Changing an antibody Fv against an Actinomycetes S4 domain protein

The target is an RNA-binding S4 domain-containing protein from Actinomycetes: MAAEHEHTGGTVRVDSWIWCVRLTKSRSQAATACRAGHVKVNGERVKPAQAVKVGDEVRLLHAGRERVVVVSRLLAKRVGAPVAVEAYVDNSPPPPPRTDVLAMGLRDRGTGRPTKRDRRELERLHGRSRG

The starting Fv, with its heavy chain (HC) and light chain (LC) each numbered sequentially: VH: EVQLVESGGGLIQPGGSLRLSCAASGLDDEKDLLSWVRQAPGKGLEWVSVIKTPSLIAYADSVKGRFTISRDNSKNTLYLQMNSLRAEDTAVYYCARKGTNFDSWGQGTLVTVSS VL: DIQMTQSPSSLSASVGDRVTITCQASQDIDNNLNWYQQKPGKAPKLLIYDTSKLQTGVPSRFSGSGSGTDFTFTISSLQPEDIATYYCQQDFSIPFTFGQGTRLEIK

Predicted complex (target, then binder):
Amino acid sequence: MAAEHEHTGGTVRVDSWIWCVRLTKSRSQAATACRAGHVKVNGERVKPAQAVKVGDEVRLLHAGRERVVVVSRLLAKRVGAPVAVEAYVDNSPPPPPRTDVLAMGLRDRGTGRPTKRDRRELERLHGRSRG
Amino acid sequence: EVQLVESGGGLIQPGGSLRLSCAASGLDDEKDLLSWVRQAPGKGLEWVSVIKTPSLIAYADSVKGRFTISRDNSKNTLYLQMNSLRAEDTAVYYCARKGTNFDSWGQGTLVTVSS
Amino acid sequence: DIQMTQSPSSLSASVGDRVTITCQASQDIDNNLNWYQQKPGKAPKLLIYDTSKLQTGVPSRFSGSGSGTDFTFTISSLQPEDIATYYCQQDFSIPFTFGQGTRLEIK
Repeated sequence: MAAEHEHTGGTVRVDSWIWCVRLTKSRSQAATACRAGHVKVNGERVKPAQAVKVGDEVRLLHAGRERVVVVSRLLAKRVGAPVAVEAYVDNSPPPPPRTDVLAMGLRDRGTGRPTKRDRRELERLHGRSRG
Repeated sequence: EVQLVESGGGLIQPGGSLRLSCAASGLDDEKDLLSWVRQAPGKGLEWVSVIKTPSLIAYADSVKGRFTISRDNSKNTLYLQMNSLRAEDTAVYYCARKGTNFDSWGQGTLVTVSS
Repeated sequence: DIQMTQSPSSLSASVGDRVTITCQASQDIDNNLNWYQQKPGKAPKLLIYDTSKLQTGVPSRFSGSGSGTDFTFTISSLQPEDIATYYCQQDFSIPFTFGQGTRLEIK
């Protein structure tokens, strides 16, 4: 498969950049996220072709997680993880607690819905006030 | 229109400290990058540091660990704290703003590091 | 870090001449290259951004071209007020870097 050339008149597209820094597994996923309104650049919803510059804040909602990153390097191609993490400053909120994942995994044999008990336990672990 | 005015330059001995200020107006607090760029007498331009609120901060290798960039949004003021100054830090220090590009520059403030 | 190399370091030309300055990046920077003019005793002034786009208010005798690693800045017909030092600068990656400058003088 030919590498995607992101040198289209000298702009780096946001969908390409997201993929290059490994925030999605494919460029198509990044483009889909843009069209779905799950990508914002400097607080505004953007098209996949939106040019990105050093200093832009990219917010991505993908795979159940919010990523908030500030571009420090542009990239011409997808890179390995050690290089990718140097291309942005990561301001993302922490991922969901592992206990939530474990509790859901215990319930997800064939149906996918947690029980009332599982839901109550998840709410306690999230630190909500329950009297 | 963006306006940038630097201050705080002067004569200081090696090993000393100095804080530069850049009073700014017309900035977009969320989008603009603010930078320090310096120029030693008779020499070229050297990028020193950049800040974008809330969290992008970077430095040239020549000043890492000695210089600290910061910004007070309530005062629209950019700062450069310079510690452990060396003779090679002697330069005119410019404040610059990058909206799309570095299209706004102050007139500079001179820092002289000499015995 | 991306190193920027300008050529020549200095040049002299006559009013009306076509002047060309080149800039080479140590790696591919797409079109993320800017050109600045600095007159003696003054702050730098942005002339050209994204390789070839003129900043507002810049005369059309200034132009830029190139891509990737090789870039060219041209003054089509040199004017007396163009005496200055010219710098290229990449904004592809932090740390941002400038070329060493080209001092332009009138014969």

All structures and binding changes described here are computational predictions, with nothing measured at the bench.

1. HC T100W, in CDR-H3, is predicted to diminish binding sharply relative to the starting Fv, our initial template. The threonine has no consistent contact with the target, and with tryptophan in its place the complex cannot be modelled reliably. A large ring needs both room and a surface to lie against, but without a trustworthy pose we cannot tell whether either is the trouble here. The template stays as it is.

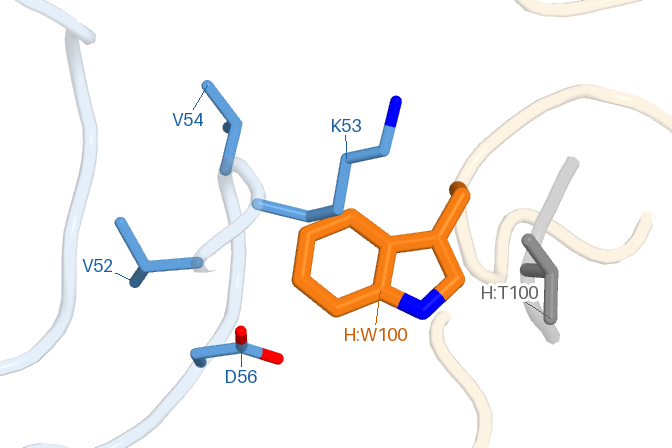
HC T100W overlaid on the template's pose near target V52, K53, V54 and D56, with the old side chain in gray, the new one in orange and the target's residues in blue. The close-ups each come from a single predicted structure, whose polar contacts are dashed; the text counts only contacts that most of the models share.

2. With HC L56M + LC D91S, the modelled interaction gets much weaker. HC L56, in CDR-H2, rests against V70 and V89 on the target's strands, while LC D91, in CDR-L3, only grazes target K53 and V54. The pair of changes swaps a branched hydrophobic side chain for a more flexible one and removes a negative charge near a lysine. Either could be costly, but no dependable pose emerges to separate them, and both are dropped.

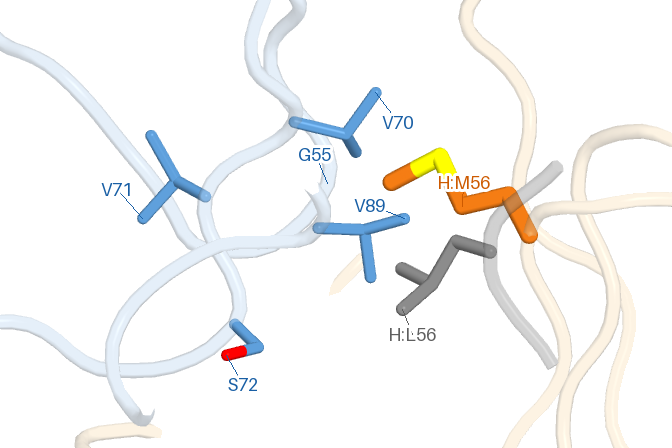
HC L56M overlaid on the template's pose, with target G55, V70, V71, S72 and V89.

3. HC K98Y + LC N31Q brings a large drop in predicted binding. In the template, HC K98 of CDR-H3 just brushes target V54, and LC N31 of CDR-L1 lies against target G10 and hydrogen bonds to its backbone. Tyrosine adds bulk and removes a charge, and glutamine carries the same amide as asparagine one carbon farther out, which could spoil that bond. The variant's placement is too uncertain to test either idea, so we keep the template.

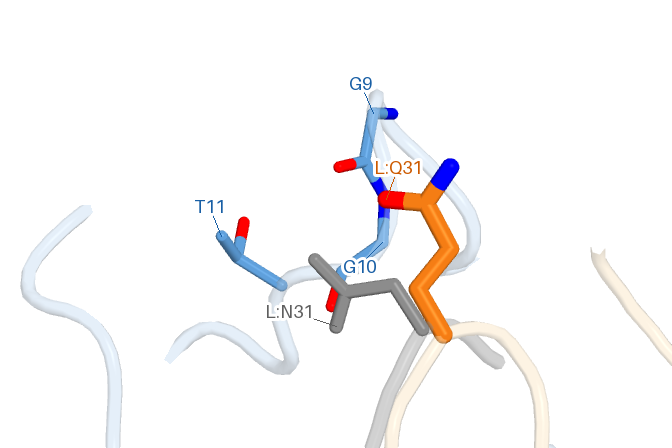
LC N31Q overlaid on the template's pose beside target G9, G10 and T11.

4. HC L56F is predicted to boost binding. Where leucine reaches target V70 and V89, phenylalanine keeps both and also covers G55, V71 and S72. A broad, flat ring seems well suited to this largely nonpolar stretch of strand. There are gains farther away too: HC T100 now leans on target K53, and LC D91 forms a salt bridge with the same lysine, suggesting that the whole Fv seats more snugly. This design becomes the template.

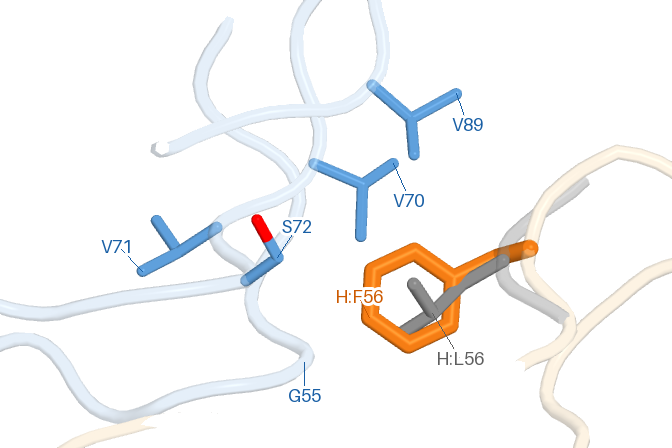
HC L56F with target G55, V70, V71, S72 and V89.

5. The modelled interaction gets weaker with LC F92V, in CDR-L3. The phenylalanine lies across target L74 and L75, and its main chain hydrogen bonds to that of L74. Valine preserves the bond and the contact with L74 but no longer reaches L75. Target K53 also loses its hydrogen bond from LC N32 and its salt bridge with LC D91. Being hydrophobic is apparently not enough here, and the ring's reach may help steady the neighbouring LC contacts. LC F92 stays.

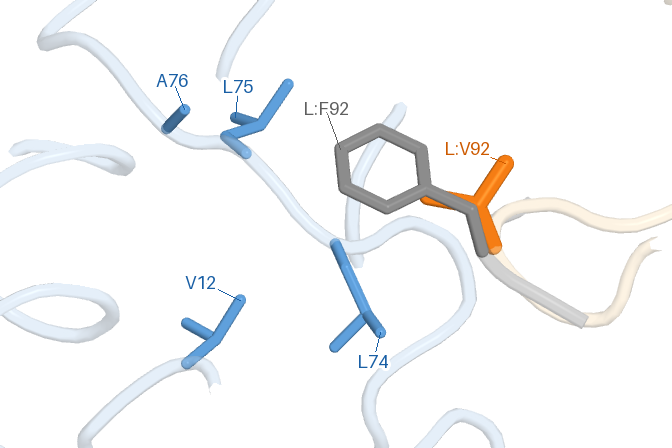
LC F92V beside target V12, L74, L75 and A76.

6. HC L33F, in CDR-H1, greatly diminishes predicted binding. Locally it looks like a gain, since leucine touches target G55 and phenylalanine touches V54 as well. But HC K31 comes away from target N42, HC T100 comes away from target K53, and the salt bridge between LC D91 and that lysine disappears. My reading is that the ring is too big for this spot and gains its contact by nudging the rest of the interface out of place. The change is discarded.

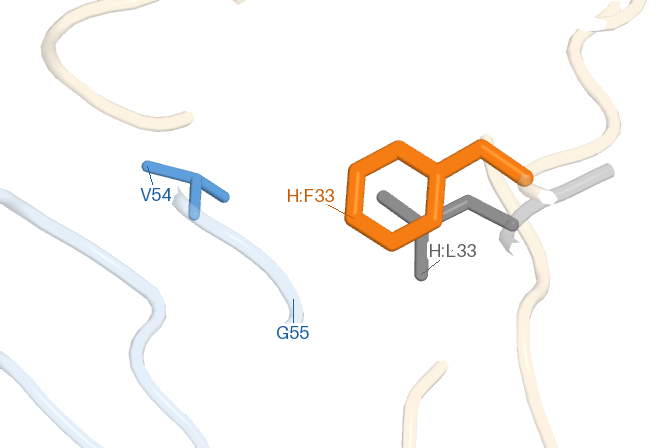
HC L33F next to target V54 and G55.

7. For HC F56E, predicted binding falls steeply. The ring that covers target G55, V70, V71, S72 and V89 gives way to a carboxylate, and the Fv no longer finds a well-defined position. Burying a charge against valines means stripping away its water with little in return, which is the likely cost on top of the lost packing. The template keeps its phenylalanine.

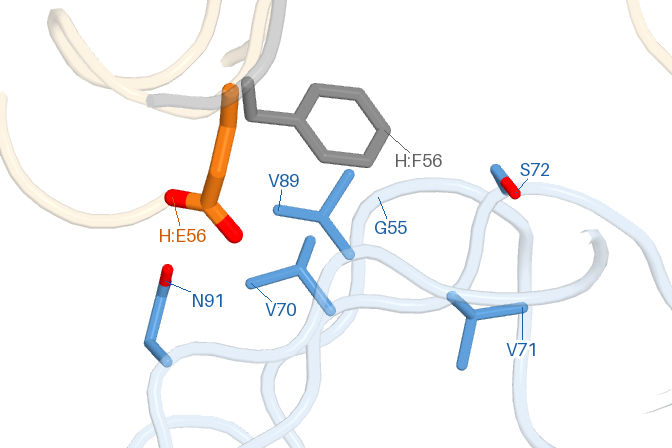
HC F56E overlaid on the template's pose, with target G55, V70, V71, S72, V89 and N91.

8. LC D50M, in CDR-L2, makes the modelled interaction far weaker. The aspartate forms a salt bridge with target K53, whereas methionine merely skims target T8 and T11. The lysine's hydrogen bond with LC N32 and salt bridge with LC D91 go as well. These LC side chains seem to work together as a polar, negatively charged cradle for the lysine, which comes apart when this aspartate is removed. LC D50 is retained.

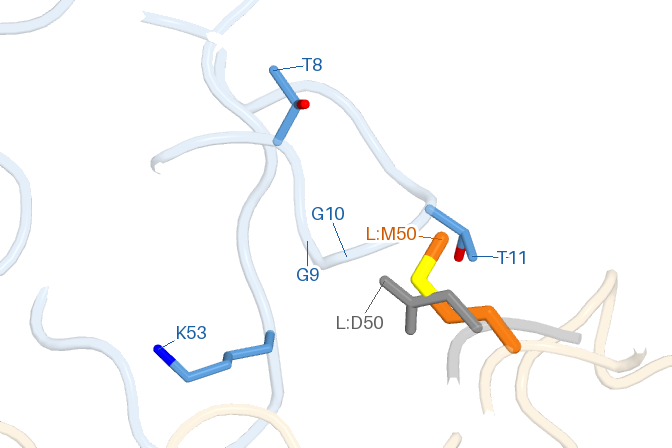
LC D50M with target T8, G9, G10, T11 and K53.

9. LC D50Y + LC F96Y is predicted to diminish binding severely. The first change removes the salt bridge to target K53, and the second adds a hydroxyl to the CDR-L3 ring that sits against target V54. No reliable pose results. Given design 8, losing the aspartate could be explanation enough, so we learn little about tyrosine at LC 96. Neither change goes forward.

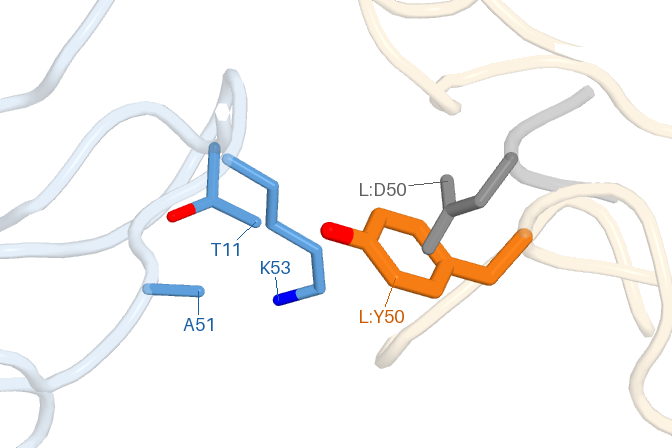
LC D50Y near target T11, A51 and K53.

10. With HC T100W + LC N31K, the modelled interaction gets stronger. HC T100 touches only target K53, while tryptophan spreads over M1, H7, T11, A51 and K53. At LC 31, lysine lies against target G10 just as asparagine does in the template. The visible gain is at the tryptophan, but the changes arrive together and neither can claim sole credit. The same tryptophan fares badly in design 1, so its effect evidently depends on context, perhaps HC F56, LC K31 or both. The pair enters the template.

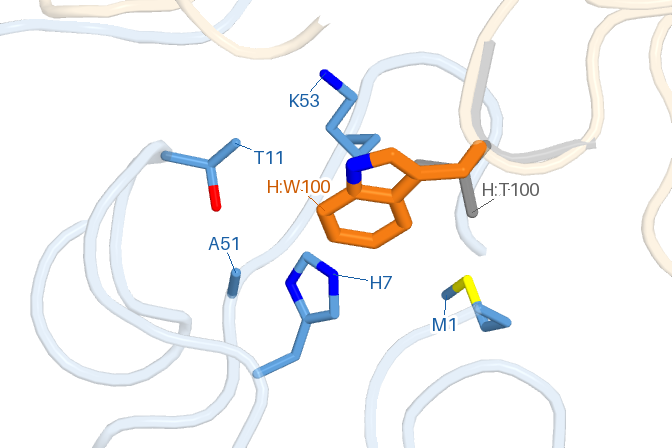
HC T100W with target M1, H7, T11, A51 and K53, the previous Fv overlaid on the new pose.

11. HC W100F lowers predicted binding. Phenylalanine holds on to target K53 but gives up M1, H7, T11 and A51. In this template the smaller ring appears unable to span the gap between the lysine's loop and the target's N-terminal segment, so one aromatic does not simply stand in for another. Tryptophan remains.

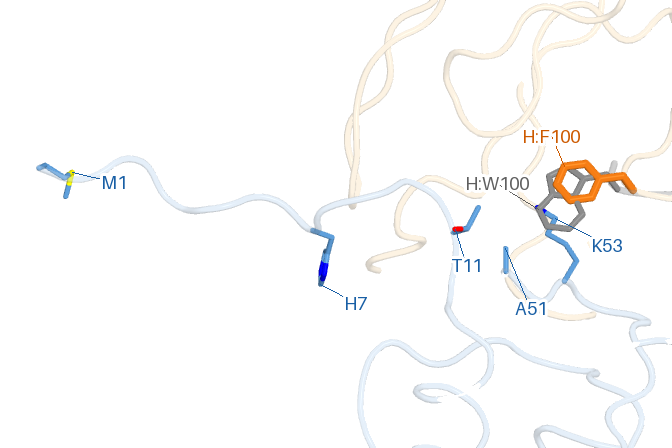
HC W100F with target M1, H7, T11, A51 and K53.

12. A much weaker modelled interaction follows from HC L33D. Leucine sits against target G55, and the aspartate variant has no credible pose. A glycine offers mostly bare backbone and nothing to offset a buried negative charge. Taken with design 6, this suggests that the position needs a nonpolar side chain of moderate size, and the template keeps leucine.

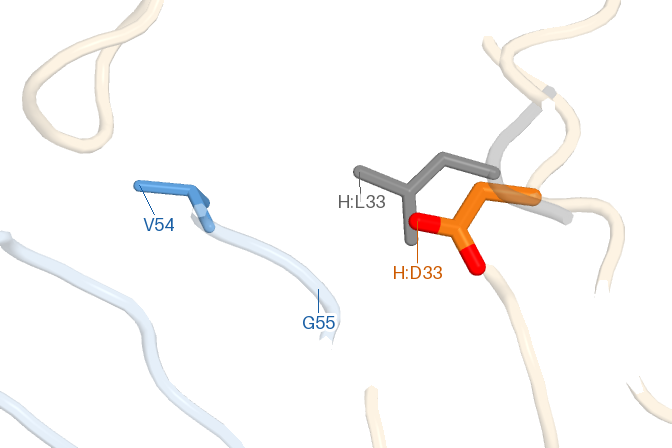
HC L33D next to target V54 and G55.

13. HC A58F, in CDR-H2, is predicted to boost binding. Alanine makes no lasting contact, but phenylalanine reaches target S72 and V89, which HC F56 also touches. The new ring probably fills unused space and extends the cover over this patch. HC L33 picks up target V54 as well, here without the losses seen in design 6. We carry this design forward as the template.

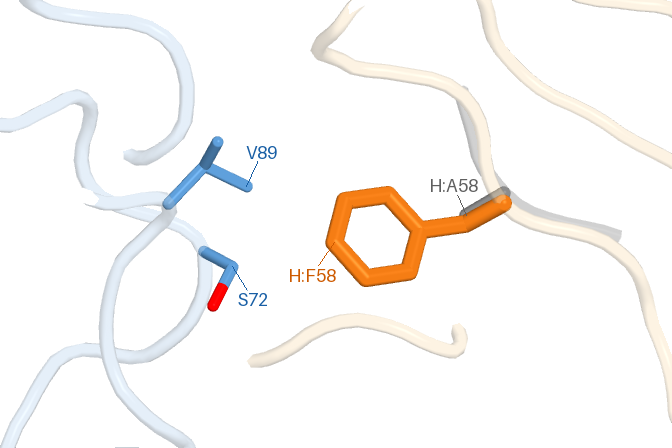
HC A58F with target S72 and V89.

14. HC K31N + LC I94R leaves the modelled interaction far weaker. In CDR-H1, HC K31 rests on target N42, a contact asparagine does not keep. In CDR-L3, LC I94 nestles against target V54 and S72 and pairs its backbone with that of S72. Arginine still touches and hydrogen bonds to S72, and adds a salt bridge and a hydrogen bond to target E86. However, it abandons V54, loses the backbone pairing and presses against the like-charged target R73. HC K98 also loses the hydrogen bond it makes in the template to the backbone of target V54. The new salt bridge apparently cannot cover these costs, though we cannot apportion them between the changes. Both are dropped.

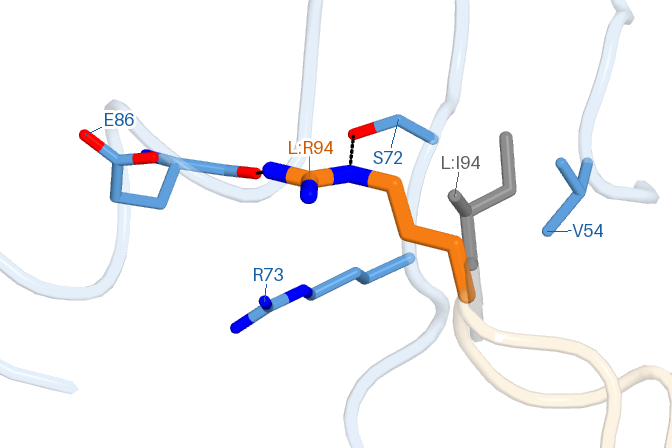
LC I94R with target V54, S72, R73 and E86.

15. Predicted binding is diminished by LC I94T. Threonine keeps the backbone pairing with target S72 and adds another hydrogen bond to that residue's main chain, but the packing against V54 and S72 is gone. HC K98 again loses its bond to target V54. Since this change stands alone, it is better evidence that the nonpolar bulk of isoleucine is worth more here than an extra polar contact. LC I94 stays.

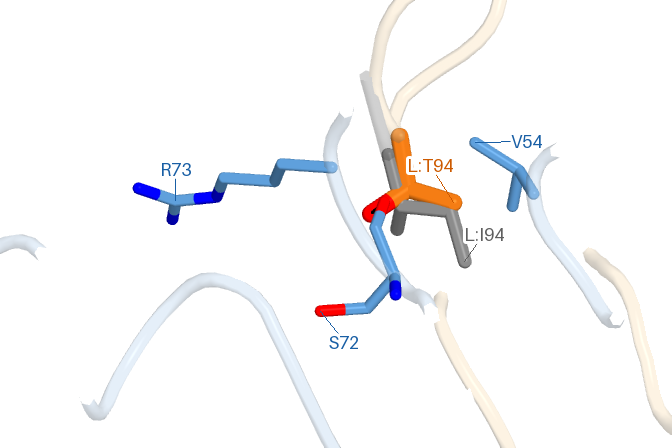
LC I94T beside target V54, S72 and R73.

16. HC W100T + LC D28V leaves the modelled interaction essentially unchanged. The tryptophan, which in this template touches target H7, A51 and K53, reverts to a threonine touching only K53. In CDR-L1, LC D28 lies against target A76, which valine scarcely reaches. The contacts do not explain why these losses cost so little. Valine may compensate in some unseen way, or tryptophan may matter less now that HC F58 is present. With no clear gain, the template stands.

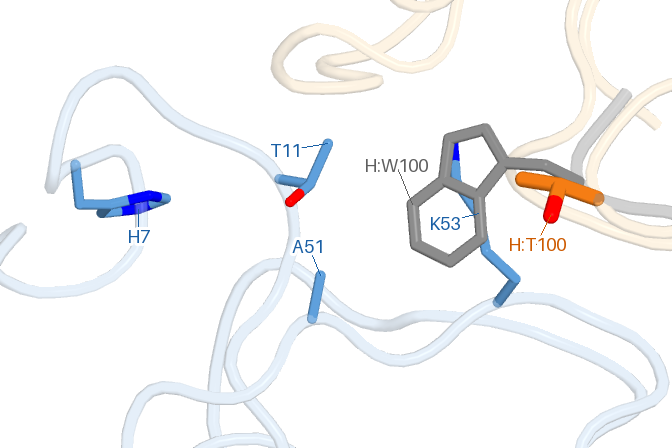
HC W100T with target H7, T11, A51 and K53.

17. With LC F92R, the modelled interaction gets weaker. Like valine in design 5, arginine keeps the backbone bond and contact with target L74, but it loses L75, along with A76, which the ring now also covers. The LC N32 bond to target K53 breaks again, and HC L33 leaves target V54. In exchange, HC K52 hydrogen bonds to target N42, HC F56 touches target G55 and HC W100 touches target V52, but these gains do not make up the difference. Length alone seems no substitute for a nonpolar ring, and the change is not kept.

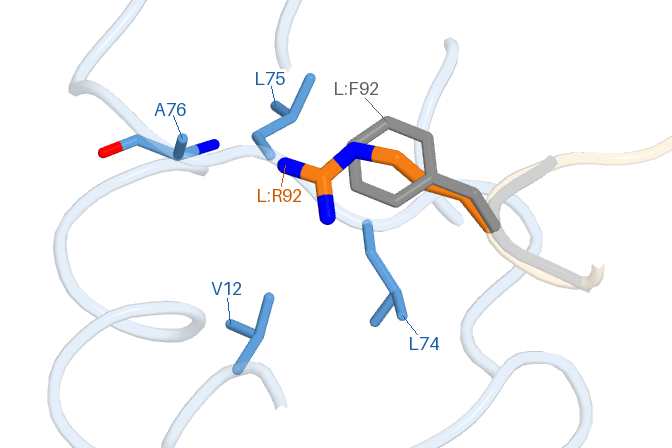
LC F92R with target V12, L74, L75 and A76, the previous Fv overlaid on the new pose.

The best design overall is design 13, which carries HC L56F + HC A58F + HC T100W + LC N31K. It has a confidently modelled interface and is predicted to bind far more strongly than the starting Fv.

Its sequence is: VH: EVQLVESGGGLIQPGGSLRLSCAASGLDDEKDLLSWVRQAPGKGLEWVSVIKTPSFIFYADSVKGRFTISRDNSKNTLYLQMNSLRAEDTAVYYCARKGWNFDSWGQGTLVTVSS VL: DIQMTQSPSSLSASVGDRVTITCQASQDIDKNLNWYQQKPGKAPKLLIYDTSKLQTGVPSRFSGSGSGTDFTFTISSLQPEDIATYYCQQDFSIPFTFGQGTRLEIK

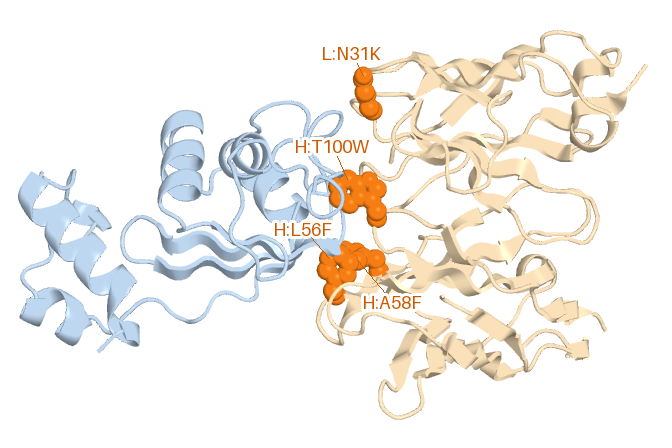
The whole final complex, with the target in pale blue, the Fv in pale orange and the side chains that differ from the start as orange spheres.

For this target, the predictions favor nonpolar cover on either side of a well-held lysine. The patch around target V70, V71, S72 and V89 suits phenylalanines at HC 56 and HC 58. Target L74, L75 and A76 suit another at LC 92, which pairs its backbone with L74, as LC I94 does with S72. Target V54 and G55 are covered by HC L33, LC I94 and LC F96, with HC K98 and HC K52 hydrogen bonding to the backbone there. Target K53 calls for acidic and polar partners, supplied by LC D50, D91 and N32, and of these LC D50 has the clearest support. Tryptophan does better than phenylalanine at HC 100, but its value depends on the rest of the design, and the contribution of LC K31 remains unresolved.

The predictions argue against a negative charge at HC 33 or HC 56, a bulky ring at HC 33, loss of the acid at LC 50, a small or charged replacement for the ring at LC 92, and a polar one for the isoleucine at LC 94. They also favor checking the whole interface after each change, because a new local contact can come at the price of established ones, especially around target K53 and V54.